Student: The target is a TIR domain from Prochlorococcus: MNSTNDFWLIDSNFVGVMRFYKDRDNSDKSIDYMFIEEGIIMGIHGENPPLMKTRKKIVIEEARLLWQKLLNEGWQKTNKKW

The starting minibinder, our first reference, has 67 residues: MSEEERLKALIEEYKKALIKQEKKIRDYMGENGSEMVPELEALLDKLEALLRTFMDLKAQLKAVQAQ

The two are predicted to dock like this:
């Protein structure tokens, strides 16, 4: 089963990707965090898993703002799950 | 040669370069691991530049074909 809590964005040039997923190992239940990974599409048609260059952890409220900002800049939600 | 033919030829050359660069990156990681060090960053920067040019060429071809 390819079930996942991952949310993906791809840029308007179809080169850069970002992966958003919740930090499930967080011991502090009062604060929810998201991991944000930034990477580059692999394969001529994106057929290979992207190569993730960076990873950072931010609070979920900031992640929601980043998601909306990226959508406003022309990034698109993608259903591709590598 | 027509503009369409020129763009198709360039696209094929970049496709070959992309395949080679991706193999180079995979071979590097197989030998050295996937930790993000300056050497791997440089390989990825080259891949990104090639990929952005490739995508731009494909967009140009699409525009030429739409007349």
């Amino acid at each position: 089963m390819n079930s996942t809590n991952d949310f993906w964005l791809i840029d308007s040039n179809f080169v850069g990707v970002m992966r958003f997923y919740k930090d499930r190992d967080n011991s502090d239940k009062s604060i929810d965090y998201m991991f944000i990974e930034e990477g580059i599409i692999m394969g001529i048609h994106g057929e290979n898993p992207p190569l993730m260059k960076t990873r950072k952890k931010i609070v979920i409220e900031e992640a929601r703002l980043l998601w909306q900002k990226l959508l406003n800049e022309g990034w698109q939600k993608t259903n591709k799950k590598w | 040669m027509s503009e369409e033919e020129r763009l198709k030829a360039l696209i094929e050359e970049y496709k070959k370069a992309l395949i080679k660069q991706e193999k180079k990156i995979r071979d590097y990681m197989g030998e050295n691991g996937s930790e993000m060090v300056p050497e791997l960053e440089a390989l990825l920067d080259k891949l990104e530049a090639l990929l952005r040019t490739f995508m731009d060429l494909k967009a140009q071809l699409k525009a030429v074909q739409a007349q």

Where do they meet?

Tutor: The binder's two helices lie across target strands and loops. The target offers hydrophobic side chains, including Val15, Ile40, Met42, Ile44 and Leu51, along with charged Asp11 and Lys53. Every structure and outcome here is computed, and none is measured.

Student: Each trial is compared with the reference, the best design so far. What does changing binder isoleucine 19 to lysine do?

Tutor: The score is about the same. Ile19 in helix 1 rests against target Ile44, whereas lysine finds no lasting partner, so that contact appears dispensable. The edit is not kept.

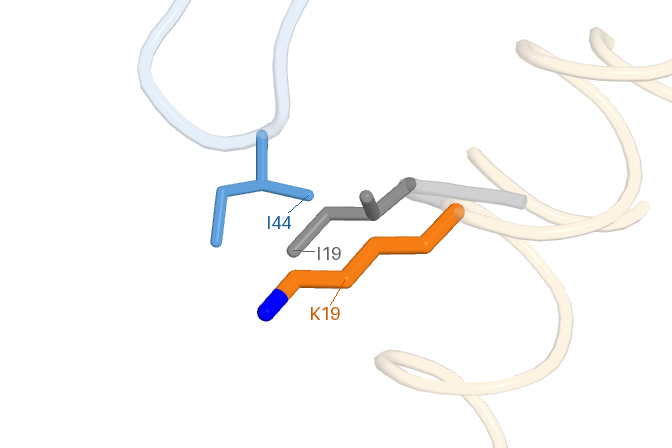
Isoleucine 19 to lysine beside target Ile44, with the old side chain gray, the new one orange and target residues blue. Dashes in these pictures mark polar contacts in a single prediction; a bond that most other predictions lack is treated as absent in the text.

Student: What about arginine 26 to leucine, also in helix 1?

Tutor: It scores level with the reference, which stays. Arginine has no consistent target contact, and leucine only grazes target Met42, while binder Leu47 loses its contact with that methionine.

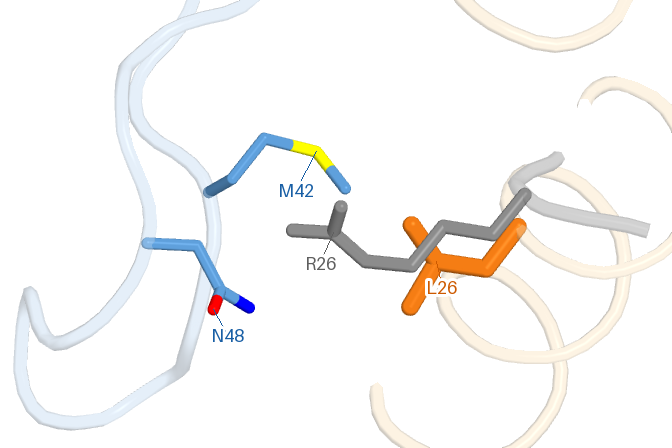
Arginine 26 to leucine, with target Met42 and Asn48.

Student: And binder leucine 51 to tyrosine, in helix 2?

Tutor: That is inferior by the score. Leucine sits against target Val15 and Ile41, and with tyrosine the binder cannot be placed reliably. The larger ring, with its polar hydroxyl, may not fit this hydrophobic spot.

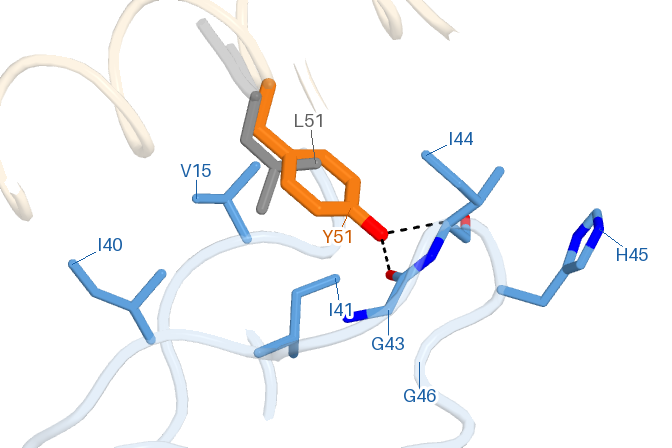
Leucine 51 to tyrosine, with target residues including Val15, Ile40 and Ile41.

Student: How does methionine 55 to arginine fare?

Tutor: Predicted binding is essentially unchanged. This helix 2 methionine brushes target Asn13, Phe14 and Val15, while arginine hydrogen-bonds to the backbone of target Asn13, Phe14 and Ile44. The cost of taking a charged group out of water may offset those bonds. Methionine stays.

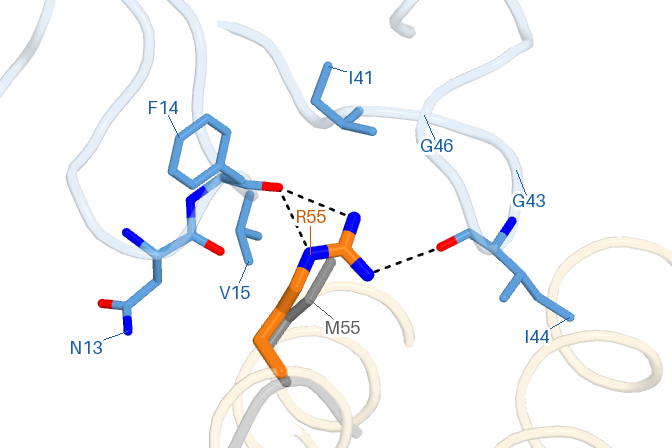
Methionine 55 to arginine, with target residues including Asn13, Phe14, Val15 and Ile44.

Student: What comes of arginine 52 to tyrosine?

Tutor: It roughly ties with the reference and is not carried forward. Arg52, in helix 2, forms a salt bridge with target Asp11 and leans on target Val15. Tyrosine hydrogen-bonds to that aspartate and lies against target Asn13 and Val15, apparently an even trade.

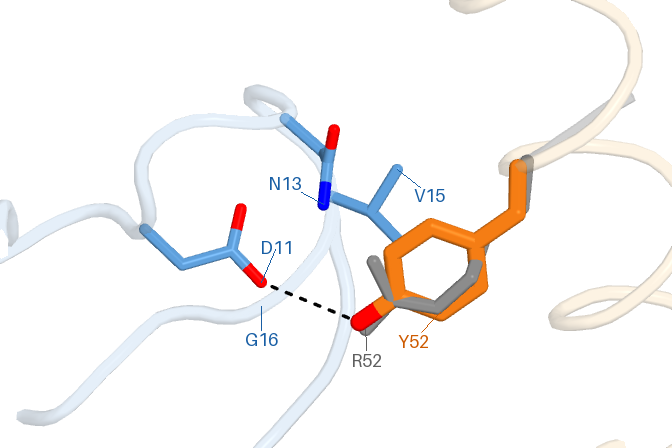
Arginine 52 to tyrosine, with target Asp11, Asn13, Val15 and Gly16.

Student: And serine 34 to threonine, in the binder's loop?

Tutor: The edit is computed to be neutral. Neither side chain keeps in contact with the target, and serine stays.

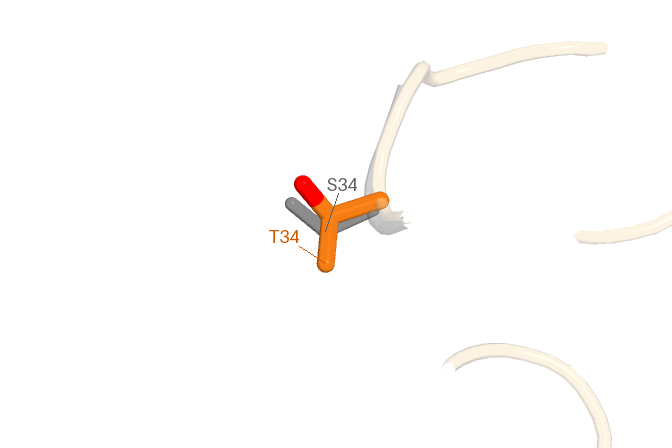
Serine 34 to threonine, with no target residue near enough to draw.

Student: What about arginine 52 to proline?

Tutor: The modelled interface deteriorates. Arginine reaches target Asp11 and Val15, but the proline variant has no dependable placement. Proline lacks both the charge and a backbone amide hydrogen, so it may sacrifice the salt bridge and distort helix 2.

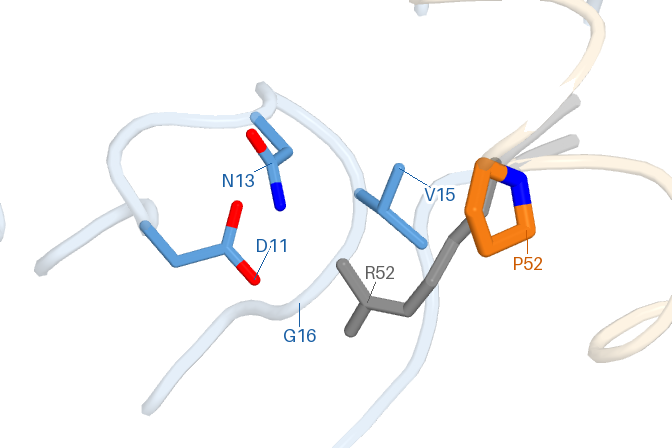
Arginine 52 to proline, laid onto the reference's pose, with target Asp11, Asn13, Val15 and Gly16.

Student: What does binder leucine 44 to isoleucine do?

Tutor: It scores above the reference and replaces it. Either side chain, projecting from helix 2, meets target Leu51 and Lys53. Elsewhere, binder Leu47 gains contact with target Ile40, and binder Met29 loses target Leu51. The different branching may adjust how the helix sits, though the contacts do not clearly explain the gain.

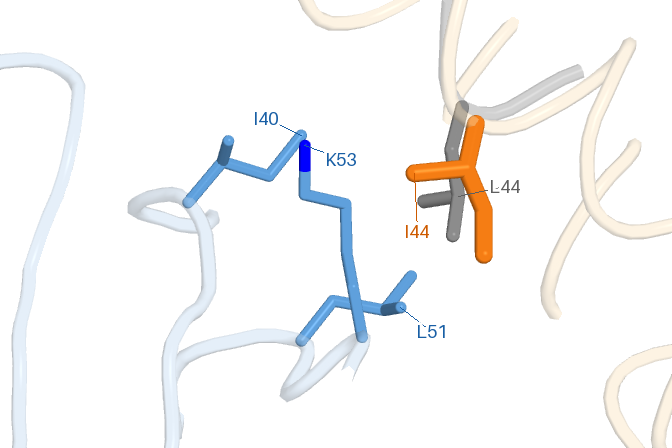
Leucine 44 to isoleucine, with target Ile40, Leu51 and Lys53.

Student: On that background, how does arginine 26 to tyrosine fare?

Tutor: Predicted binding is stronger, and this becomes the reference. Unlike arginine, tyrosine settles against target Met42. Binder Met29 also regains target Leu51, and binder Ile44 reaches target Ile40. Aromatic rings pair well with methionine, and this one may supply surface that leucine does not, although the leucine trial uses an earlier reference.

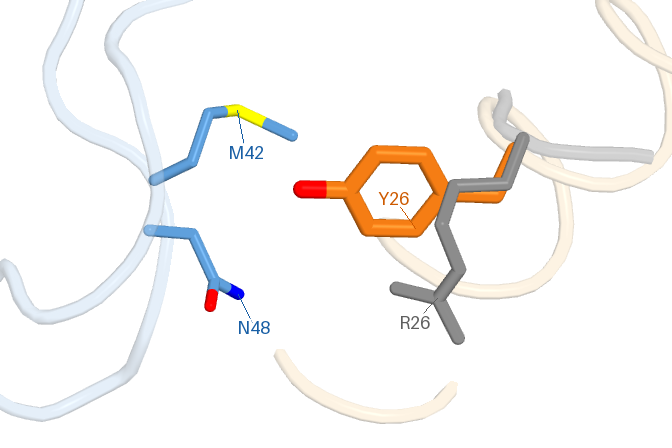
Arginine 26 to tyrosine, with target Met42 and Asn48.

Student: And glutamate 41 to leucine, in helix 2?

Tutor: The edit is computed to be favorable and is carried forward. Neither residue steadily touches the target, so direct contact does not explain it. Binder Met36, in the loop, gains contact with target Leu51. Leucine may act indirectly by steadying the helix or that loop.

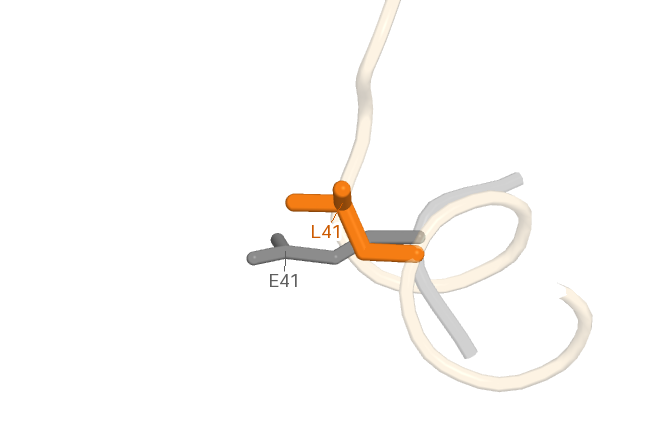
Glutamate 41 to leucine, with no target residue near enough to draw.

Student: What happens with glutamate 48 to valine?

Tutor: It scores far below the reference. Glu48, in helix 2, lies along target Ile40 and forms a salt bridge with target Lys53, while the valine variant has no trustworthy bound arrangement. Valine is shorter, uncharged and less suited to a helix, and any of these could contribute.

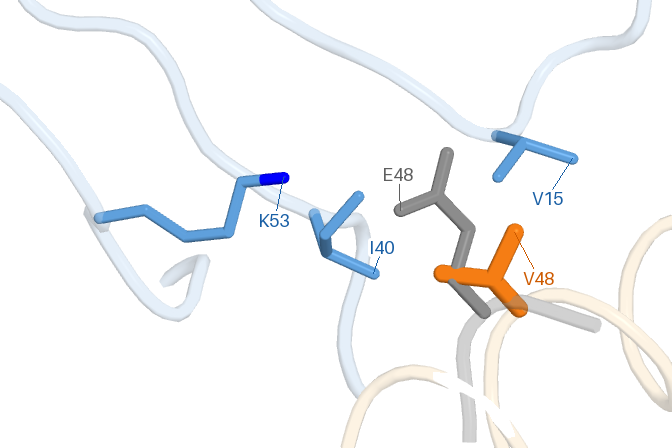
Glutamate 48 to valine, with target Val15, Ile40 and Lys53.

Student: What about arginine 52 to threonine?

Tutor: Predicted binding is weaker. Threonine loses the salt bridge to target Asp11 and only skims target Asn13 and Val15. Binder Met55 loses target Val15, and target Ile40 gains binder Leu51 but loses binder Ile44. Taken with tyrosine and proline, this suggests that position 52 needs a polar group with enough reach for the aspartate, though not necessarily a charge.

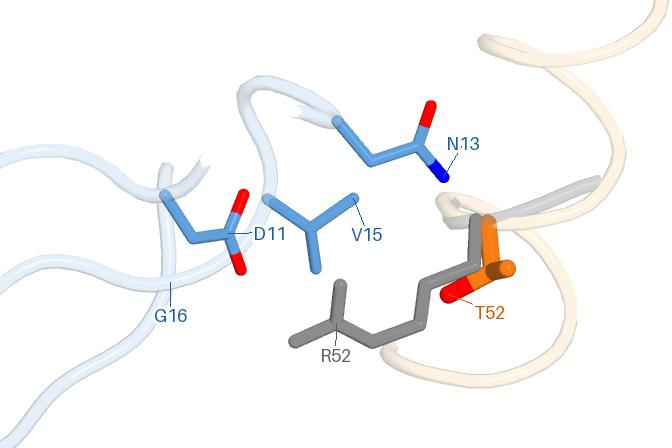
Arginine 52 to threonine, with target Asp11, Asn13, Val15 and Gly16.

Student: And binder isoleucine 44 to tyrosine?

Tutor: The modelled interface improves, giving a new reference. Tyrosine retains contact with target Ile40, Leu51 and Lys53 and adds target Gly39, whose lack of a side chain may leave room for the ring. Binder Ile25, Leu41 and Leu51 gain target Leu51, Lys53 and Ile40, respectively. In exchange, binder Ile19 loses target Ile44, binder Met36 loses target Leu51, and binder Glu48 loses its salt bridge to target Lys53. That bridge alone therefore seems unlikely to explain the valine result at position 48.

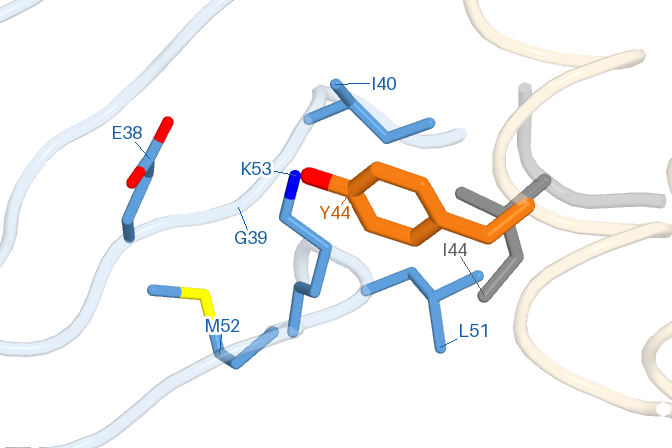
Isoleucine 44 to tyrosine, with target residues including Gly39, Ile40, Leu51 and Lys53.

Student: How does methionine 29 to phenylalanine fare, in helix 1?

Tutor: It is far inferior by the score. Methionine nestles against target Leu51, and with phenylalanine the binder's position becomes uncertain. A rigid ring may not fit where a flexible chain does.

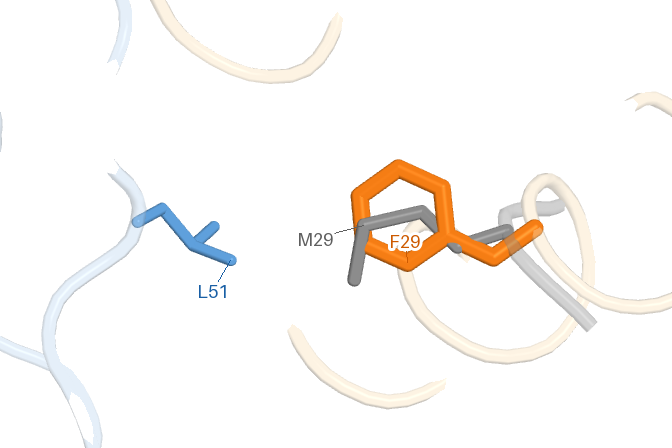
Methionine 29 to phenylalanine, with target Leu51.

Student: And methionine 29 to leucine?

Tutor: This is computed to be strongly unfavorable too. No reliable complex emerges to show whether the contact with target Leu51 survives. Since both replacements are hydrophobic, methionine's slender, unbranched shape is probably what matters.

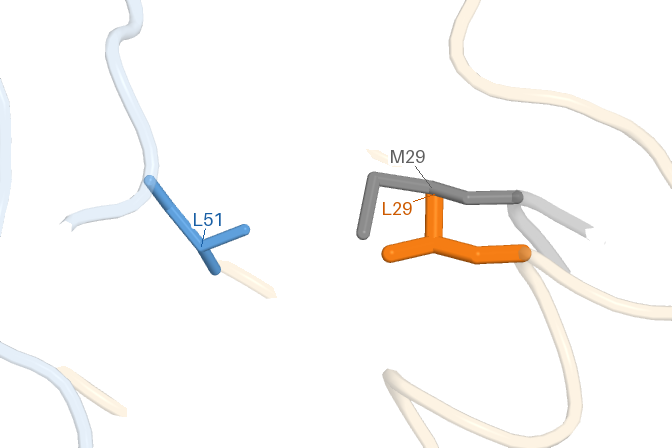
Methionine 29 to leucine, with target Leu51.

Student: What does glutamate 22 to serine do?

Tutor: The score hardly moves, and the reference stays. Glu22, in helix 1, rests on target Met42 and hydrogen-bonds to the backbone of target Gly43, while serine makes only glancing contact with that methionine. The hydrogen bond seems to add little net benefit.

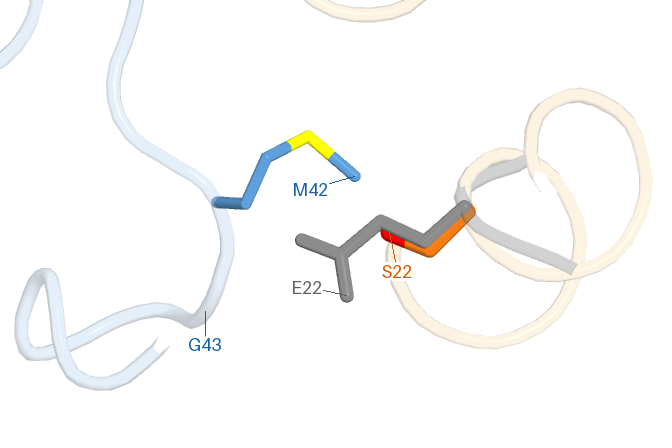
Glutamate 22 to serine, with target Met42 and Gly43.

Student: Which design is best overall?

Tutor: The one carrying Tyr26, Leu41 and Tyr44 is far superior to the start by the score, and its interface is predicted with confidence: MSEEERLKALIEEYKKALIKQEKKIYDYMGENGSEMVPELLALYDKLEALLRTFMDLKAQLKAVQAQ

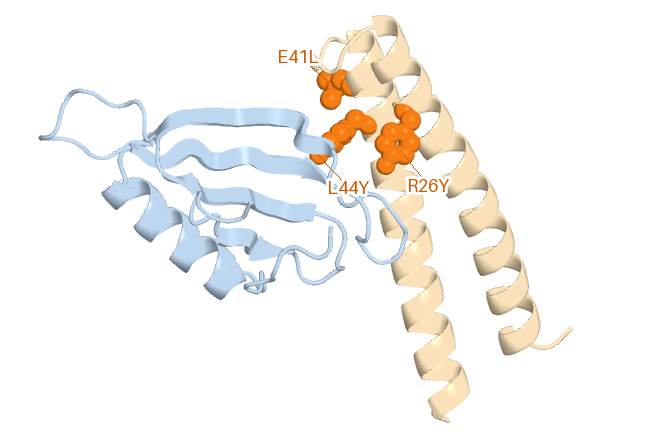
The whole final complex, with the target pale blue, the binder pale orange and side chains that differ from the start as orange spheres.

Student: What does this target want from a binder?

Tutor: The predictions favor broad, well-fitted coverage of its hydrophobic surface. That means tyrosine at binder position 44, over target Gly39, Ile40, Leu51 and Lys53, and tyrosine at 26, against target Met42. They favor leucine at 41, which meets target Lys53 in the final design, flexible methionine at 29 against target Leu51, and leucine at 51 against target Val15, Ile40 and Ile41. Glutamate suits position 48 beside target Ile40, and position 52 does best with a long side chain, arginine or tyrosine, that reaches target Asp11 while covering Val15.

Binder positions 19, 22, 34 and 55 tolerate the edits tried, and adding or removing hydrogen bonds to the target's backbone makes little computed difference. The predictions disfavor phenylalanine or leucine at 29, valine at 48, tyrosine at 51, and proline or threonine at 52.